Biochemist: The target is a homolog of the phenylacetic acid degradation protein PaaI, from Sulfolobaceae.

Its sequence is: MKESPFLKFLNIELEEIREGYARVSGVVAKDFLNLHNTAHGSFIFAIADAAFEYISNFSRDSVALHMDIDFRRPVKEGEKVIAEAFEESSGKTTSLYRIIVKNEDGKLVAYVTALVYHLDN

The starting minibinder, 63 residues long, is: SEVSVEELDRHTLNQARFFAALLERRVSSGTGTATLRITDLKGRVFEFTFDAKTRRLRIRRLR

In silico complex, binder last:
Amino acid sequence: MKESPFLKFLNIELEEIREGYARVSGVVAKDFLNLHNTAHGSFIFAIADAAFEYISNFSRDSVALHMDIDFRRPVKEGEKVIAEAFEESSGKTTSLYRIIVKNEDGKLVAYVTALVYHLDN
Amino acid sequence: SEVSVEELDRHTLNQARFFAALLERRVSSGTGTATLRITDLKGRVFEFTFDAKTRRLRIRRLR
């Protein structure tokens, strides 16, 4: 699976990929801070989206119909975040995924759900 | 779209453009719509709807 230039620019690393599971990590760089010196929501979403892209396109071509993200905790510069994606249900036409973003202490940073449509259903 | 100007500050507008770009990547060319719901740390809820055919983005504050 080829690493996208966007993920390389964000310094997001794929740690594990298999059917029904993916894990990625990233470190909050200075360039990804908001005006309050915490990780920009767009960066947190981008790391969750990376895990989602890996899991949802692992064996099937998929497009998102709906995504939901709840931000639960800020993250500061230099902190590592880990996004884990889980296949919650798999169907012929649609599938549902859960993506959990945590900091190094295991605290919830963001909670994501994603509903996809399968292109070759 | 249905969000008051006073509730959609410059920071939120810049984030919306970034989220729109990510939504576009998730929708195949010319096929449909995708939505993204965001609940921020202050409990505000926003809905982003991207139409892949028209390439238009709608932003709506829900709470």

What is the site like?

Structural biologist: The target offers a strand edge from Val63 to Phe71, beside helices bearing hydrophobic Phe6 and Phe45 and acidic Asp49 and Glu53. The binder pairs its second strand with that edge and lays its helix alongside. All structures and binding effects here come from computation, not measurement.

Biochemist: Round 1 mutates the binder with Gln15His, Arg25Glu and Leu36Asp. What happens?

Structural biologist: Gln15 hydrogen-bonds to target His40, Arg25 forms salt bridges with target Asp49 and Glu53, and Leu36 rests against target Phe45 and Met67. The combination is computed to be unfavorable. No reliable pose emerges, perhaps because one new carboxylate faces acids and the other a hydrophobic patch.

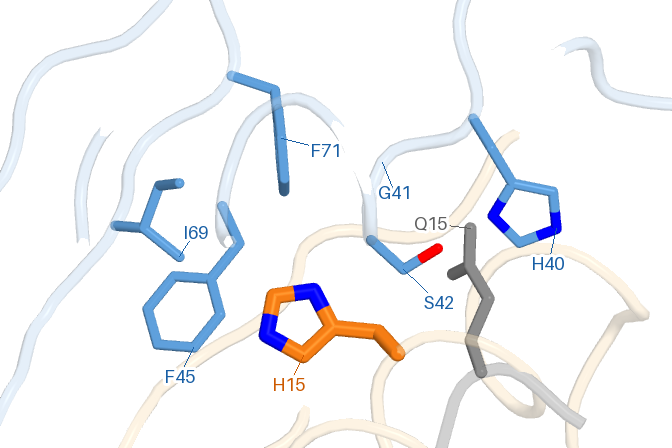
Gln15His, with the old side chain gray, the new one orange, and target residues including His40 and Ser42 blue. In every panel, a dashed line is a polar contact in that particular model; the text goes by what most predictions agree on, which may be fewer bonds.

Biochemist: What about Asp40Thr in round 2?

Structural biologist: Asp40, on the binder's second strand, only grazes target Phe71. Predicted affinity is about the same, and the mutation is not kept. Threonine grazes the same ring. Binder Arg25 loses its salt bridges, which suggests they are dispensable.

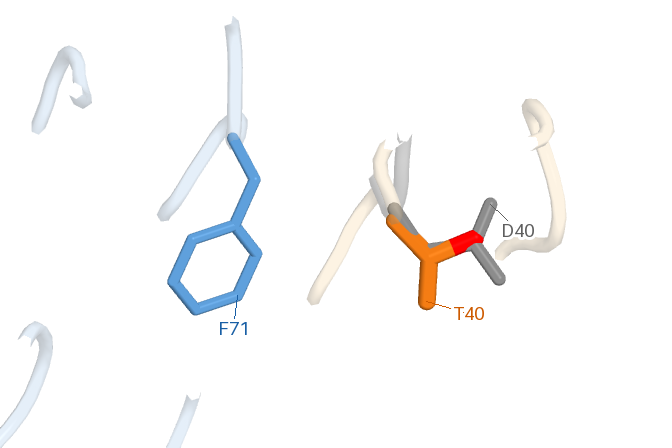
Asp40Thr beside target Phe71.

Biochemist: Round 3 tries Leu36Ala alone.

Structural biologist: This is the strand leucine lying against target Phe45 and Met67. The variant is less likely to bind, by the model. Its placement is uncertain, and alanine is probably too short to cover that hydrophobic surface.

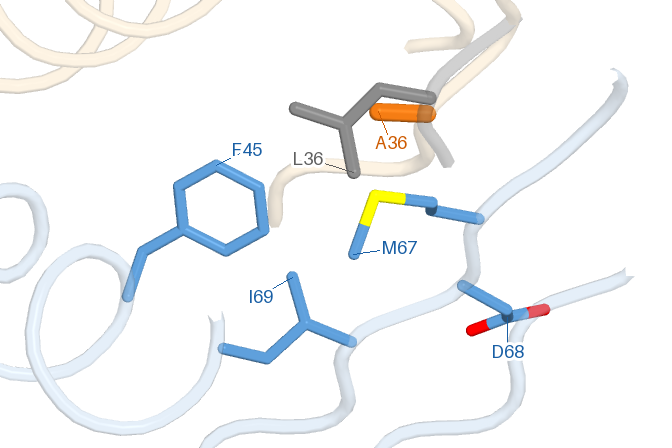
Leu36Ala with target Phe45 and Met67.

Biochemist: And round 4, with Arg26His, Arg37Lys and Ile38Phe?

Structural biologist: Arg26, on the binder's helix, pairs with target Asp49 and Glu53, touches Phe52 and makes a backbone hydrogen bond to Ala64. Arg37 bonds backbone to backbone with target Met67 and Ile69, while Ile38 contacts target Ile69 and Phe71. Predicted affinity is lower. There is no dependable pose, but histidine plausibly lacks the reach and charge that those acids favor.

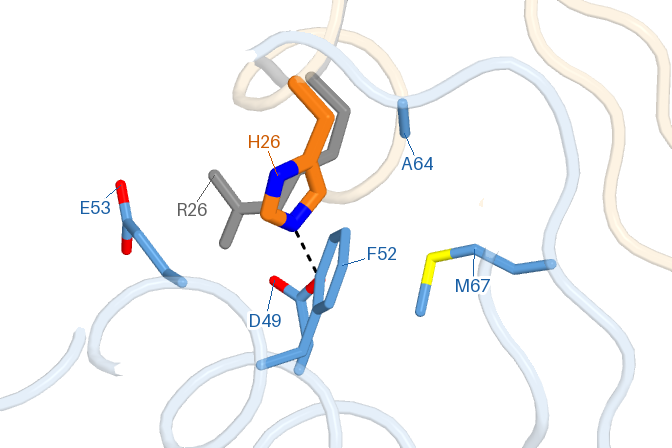
Arg26His with target Asp49, Phe52 and Glu53.

Biochemist: Round 5 combines Phe18Asn, Arg26Tyr and Arg37Leu.

Structural biologist: Phe18, on the binder's helix, sits against target Phe6 and Ser42. Arg26 engages the acids, and Arg37 lies against target Asp68. This set is computed to be unfavorable, with no settled placement. Losing an aromatic contact and positive charge could both matter, though the effects cannot be separated.

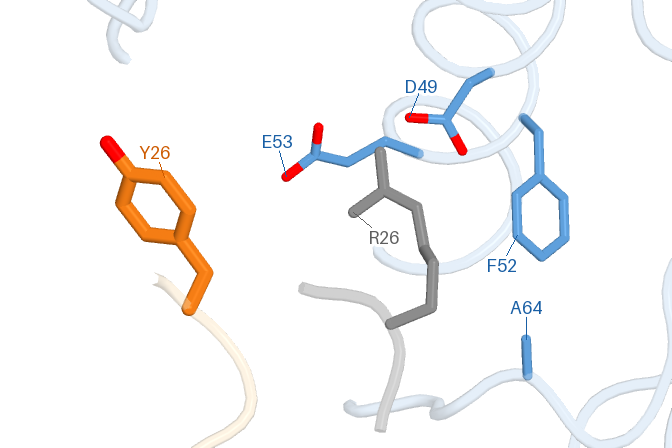
Arg26Tyr with target Asp49, Glu53 and Ala64.

Biochemist: What does Phe19Tyr do in round 6?

Structural biologist: Phe19 reaches from the binder's helix to target Ser42 and Phe45. Predicted affinity is higher, making this the best design so far. Tyrosine keeps those contacts and adds a hydrogen bond to the backbone of target Ser42, while binder Gln15 also gains hydrogen bonds to that serine. The hydroxyl probably anchors a ring that already fits.

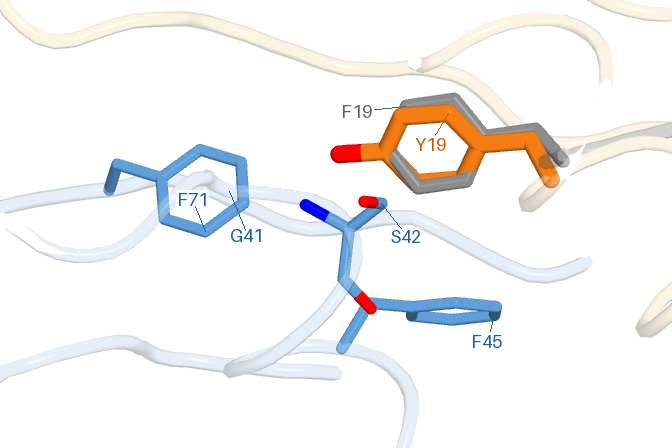
Phe19Tyr with target Ser42 and Phe45.

Biochemist: Round 7 applies Phe18Tyr, Tyr19His and Arg26Met to that design.

Structural biologist: Phe18 touches target Phe6, Ser42 and Ala46, Tyr19 holds its new hydrogen bond, and Arg26 bridges the acids. By the model, the variant is far less likely to bind. Its contacts cannot be assigned, but methionine forms no salt bridges, and histidine may fall short of tyrosine's partner.

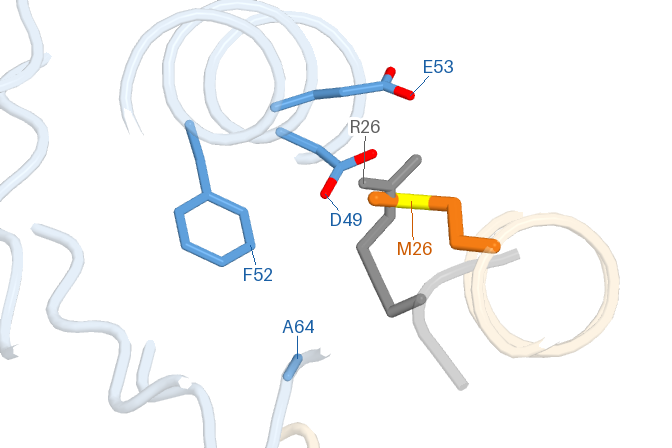
Arg26Met with target Asp49, Phe52 and Glu53.

Biochemist: How about Arg25Glu, Leu36Gln and Arg37Gln in round 8?

Structural biologist: Here Arg25 pairs with target Glu53 and Arg37 with target Asp68, while Leu36 covers target Phe45 and Met67. Predicted affinity is much lower, and no convincing complex forms. Likely contributors are charge repulsion near the acids and a polar amide on the hydrophobic patch.

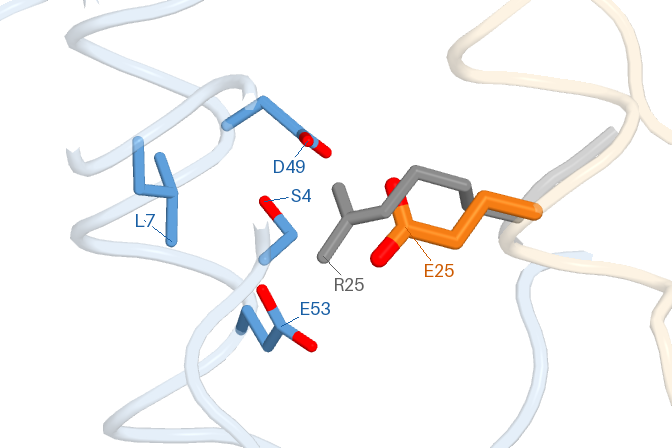
Arg25Glu with target Ser4, Asp49 and Glu53.

Biochemist: Round 9 brings Ser4Thr, Ser29Pro and Phe46Tyr.

Structural biologist: These lie in the binder's first strand, a loop and its third strand, none in lasting contact with the target. The trio is computed to be favorable and is carried forward. The new residues also stay off the target, although binder Leu36 gains contact with target Asp68. Proline might stiffen the loop, but no single mutation can take credit.

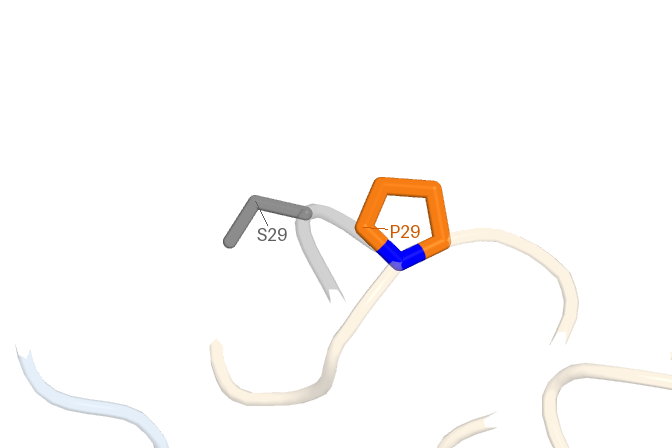
Ser29Pro, with no target residue close enough to draw.

Biochemist: And Ser28Ala in round 10?

Structural biologist: Ser28, in a binder loop, brushes target Val63. Predicted affinity is lower, so serine stays. Alanine brushes the same valine, and binder Leu36 loses its contact with target Asp68. These small differences do not clearly explain the result.

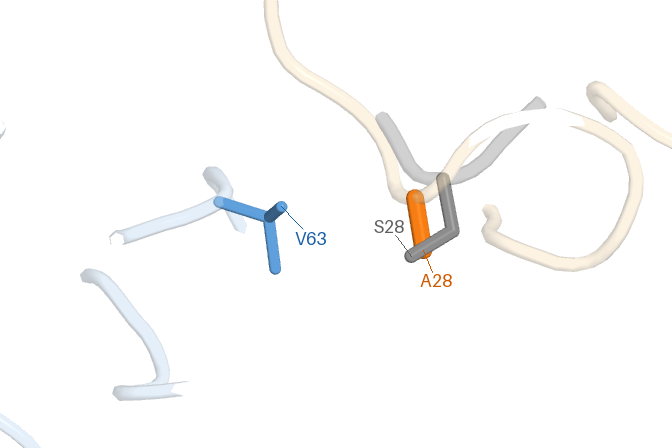
Ser28Ala beside target Val63.

Biochemist: Round 11 has Arg10Gly, Asn14Ala and Lys42Asp.

Structural biologist: Asn14 is in the binder's helix and the others are in loops, none steadily touching the target. This variant is more likely to bind, by the model, and becomes the best design so far. The replacements make no steady contacts either. Binder His11 loses contact with target Asn34, and binder Gln15 loses some with target Ser42, so the interface does not account for the gain.

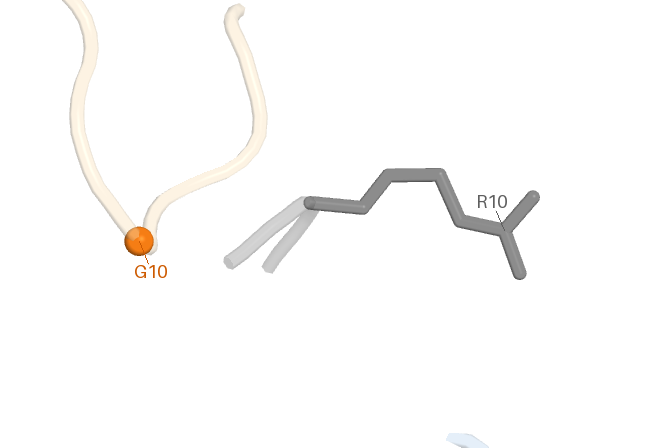
Arg10Gly, with no target residue within drawing range.

Biochemist: What comes of Phe18Leu, Leu22Met and Ile38Phe in round 12?

Structural biologist: Phe18 now meets target Phe6, Leu10, Ser42 and Ala46. Its helix neighbor Leu22 meets target Phe6, Phe45 and Ala46, and Ile38 meets target Ile69 and Phe71. The set is computed to be strongly unfavorable. Met22 and Phe38 keep their predecessors' partners, but Leu18 retains only target Ser42. Losing the ring's broad coverage is a likely cause, though the other replacements may also fit less well.

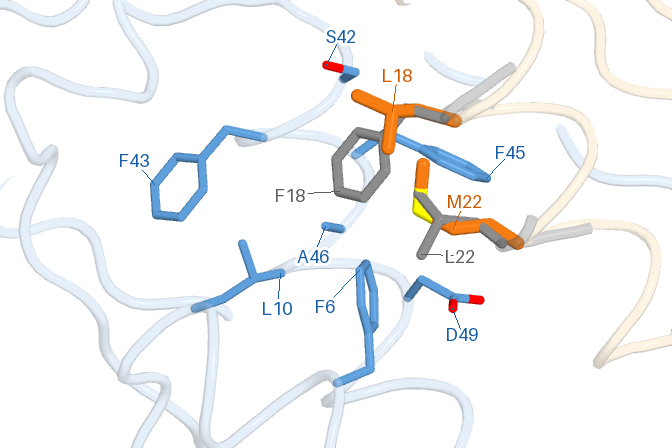
Leu22Met and Phe18Leu with target Phe6, Leu10, Ser42 and Phe45.

Biochemist: Round 13 returns to Ser28Ala.

Structural biologist: In this background, Ser28 lightly touches target Val63 and Leu119. Predicted affinity is essentially unchanged, and the mutation is not adopted. Alanine keeps only the touch on Val63. Its effect seems to depend on the surrounding design.

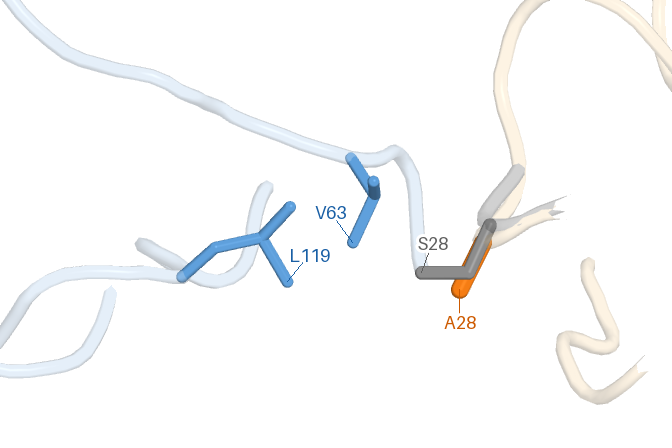
Ser28Ala with target Val63 and Leu119.

Biochemist: Round 14 groups Thr12Ser, Ser28Ala and Arg60Glu.

Structural biologist: Ser28 has those same light contacts. Thr12, in a binder loop, and Arg60, on its fourth strand, have no stable ones. Together the mutations are computed to be favorable, and all are kept. Ala28 skims target Val63 and the others stay off the interface, so contacts offer no explanation. Since Ser28Ala alone is neutral here, the gain presumably involves one or both companions.

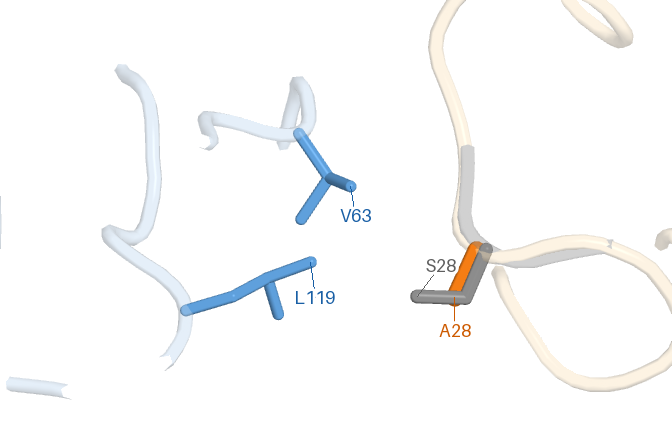
Ser28Ala near target Val63 and Leu119.

Biochemist: What about Phe18Ser, Arg37His and Thr39Ile in round 15?

Structural biologist: Phe18 covers the patch around target Phe6, and Arg37 pairs with the strand edge. Thr39 continues that backbone pairing with target Ile69 and Phe71 and hydrogen-bonds to Asp70. Binding is far less likely, by the model, and the pose is unresolved. Serine probably leaves the patch uncovered, while isoleucine has no hydroxyl to offer target Asp70.

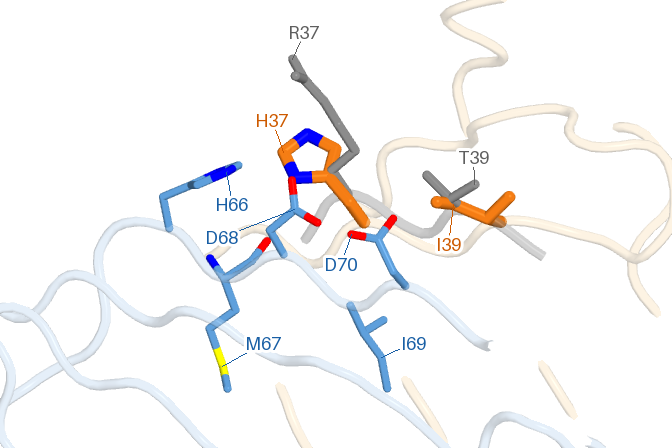
Thr39Ile and Arg37His with target Met67, Asp68, Ile69 and Asp70.

Biochemist: Round 16 is Glu24Gln.

Structural biologist: Glu24 sits on the binder's helix without a persistent target contact. Predicted affinity is lower. Glutamine has no such contact either, so the interface leaves this unexplained.

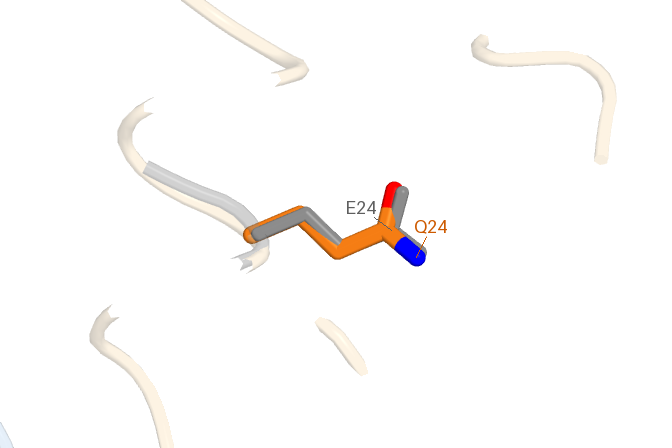
Glu24Gln, with no target residue near enough to show.

Biochemist: And Leu22Val, Arg25Phe and Arg37Ala in round 17?

Structural biologist: Leu22 nestles against target Phe6, Phe45 and Ala46. Arg25 hydrogen-bonds to target Ser4, touches Phe6 and pairs with Glu53, while Arg37 runs along the strand edge by target Asp68. The combination is computed to be highly unfavorable. No trustworthy pose results, but shorter hydrophobic reach and less positive charge near an acidic surface could both contribute.

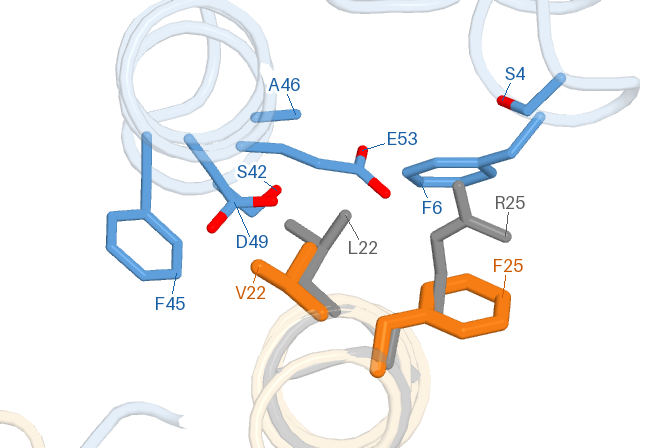
Leu22Val and Arg25Phe with target Ser4, Phe6, Phe45 and Glu53.

Biochemist: Which design is best overall?

Structural biologist: The one from round 14, with predicted affinity far higher than the start's. It carries Ser4Thr, Arg10Gly, Thr12Ser, Asn14Ala, Phe19Tyr, Ser28Ala, Ser29Pro, Lys42Asp, Phe46Tyr and Arg60Glu, and its interface is confidently modelled.

Its sequence is: SEVTVEELDGHSLAQARFYAALLERRVAPGTGTATLRITDLDGRVYEFTFDAKTRRLRIERLR

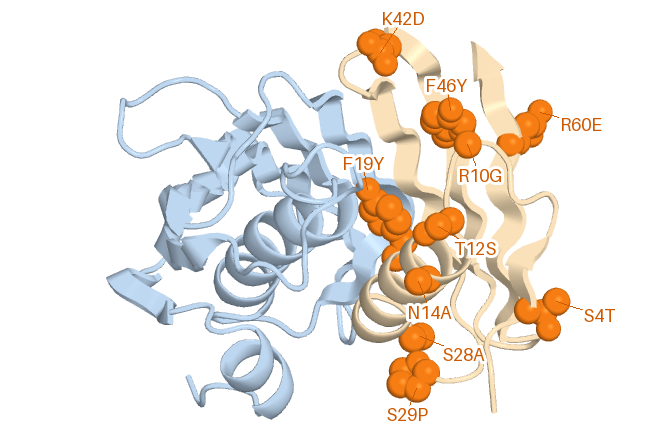
The whole complex, with the target pale blue, the binder pale orange, and side chains that differ from the start as orange spheres.

Biochemist: So what does this target want from a binder?

Structural biologist: The predictions favor a strand that pairs with the target's edge through the backbones of Thr35, Arg37 and Thr39, with the threonines also hydrogen-bonding to target His66 and Asp70. Hydrophobic Leu36, Ile38 and Leu41 on the binder cover target Phe45, Met67, Ile69 and Phe71.

On the binder's helix, they favor aromatic Phe18 and aliphatic Leu22 against the patch around target Phe6, polar Gln15 at target His40, and long, positive Arg25 and Arg26 by the target's acids. Binder Tyr19, combining ring packing with a hydrogen bond to target Ser42, is the only gain traced to a single mutation.

They disfavor shrinking binder Leu36, and also combinations that remove the ring at binder position 18, replace the interface arginines or put polar groups on the hydrophobic patches, though individual blame there is uncertain. The other predicted gains come from grouped mutations at or beyond the rim of the interface, with its core residues preserved.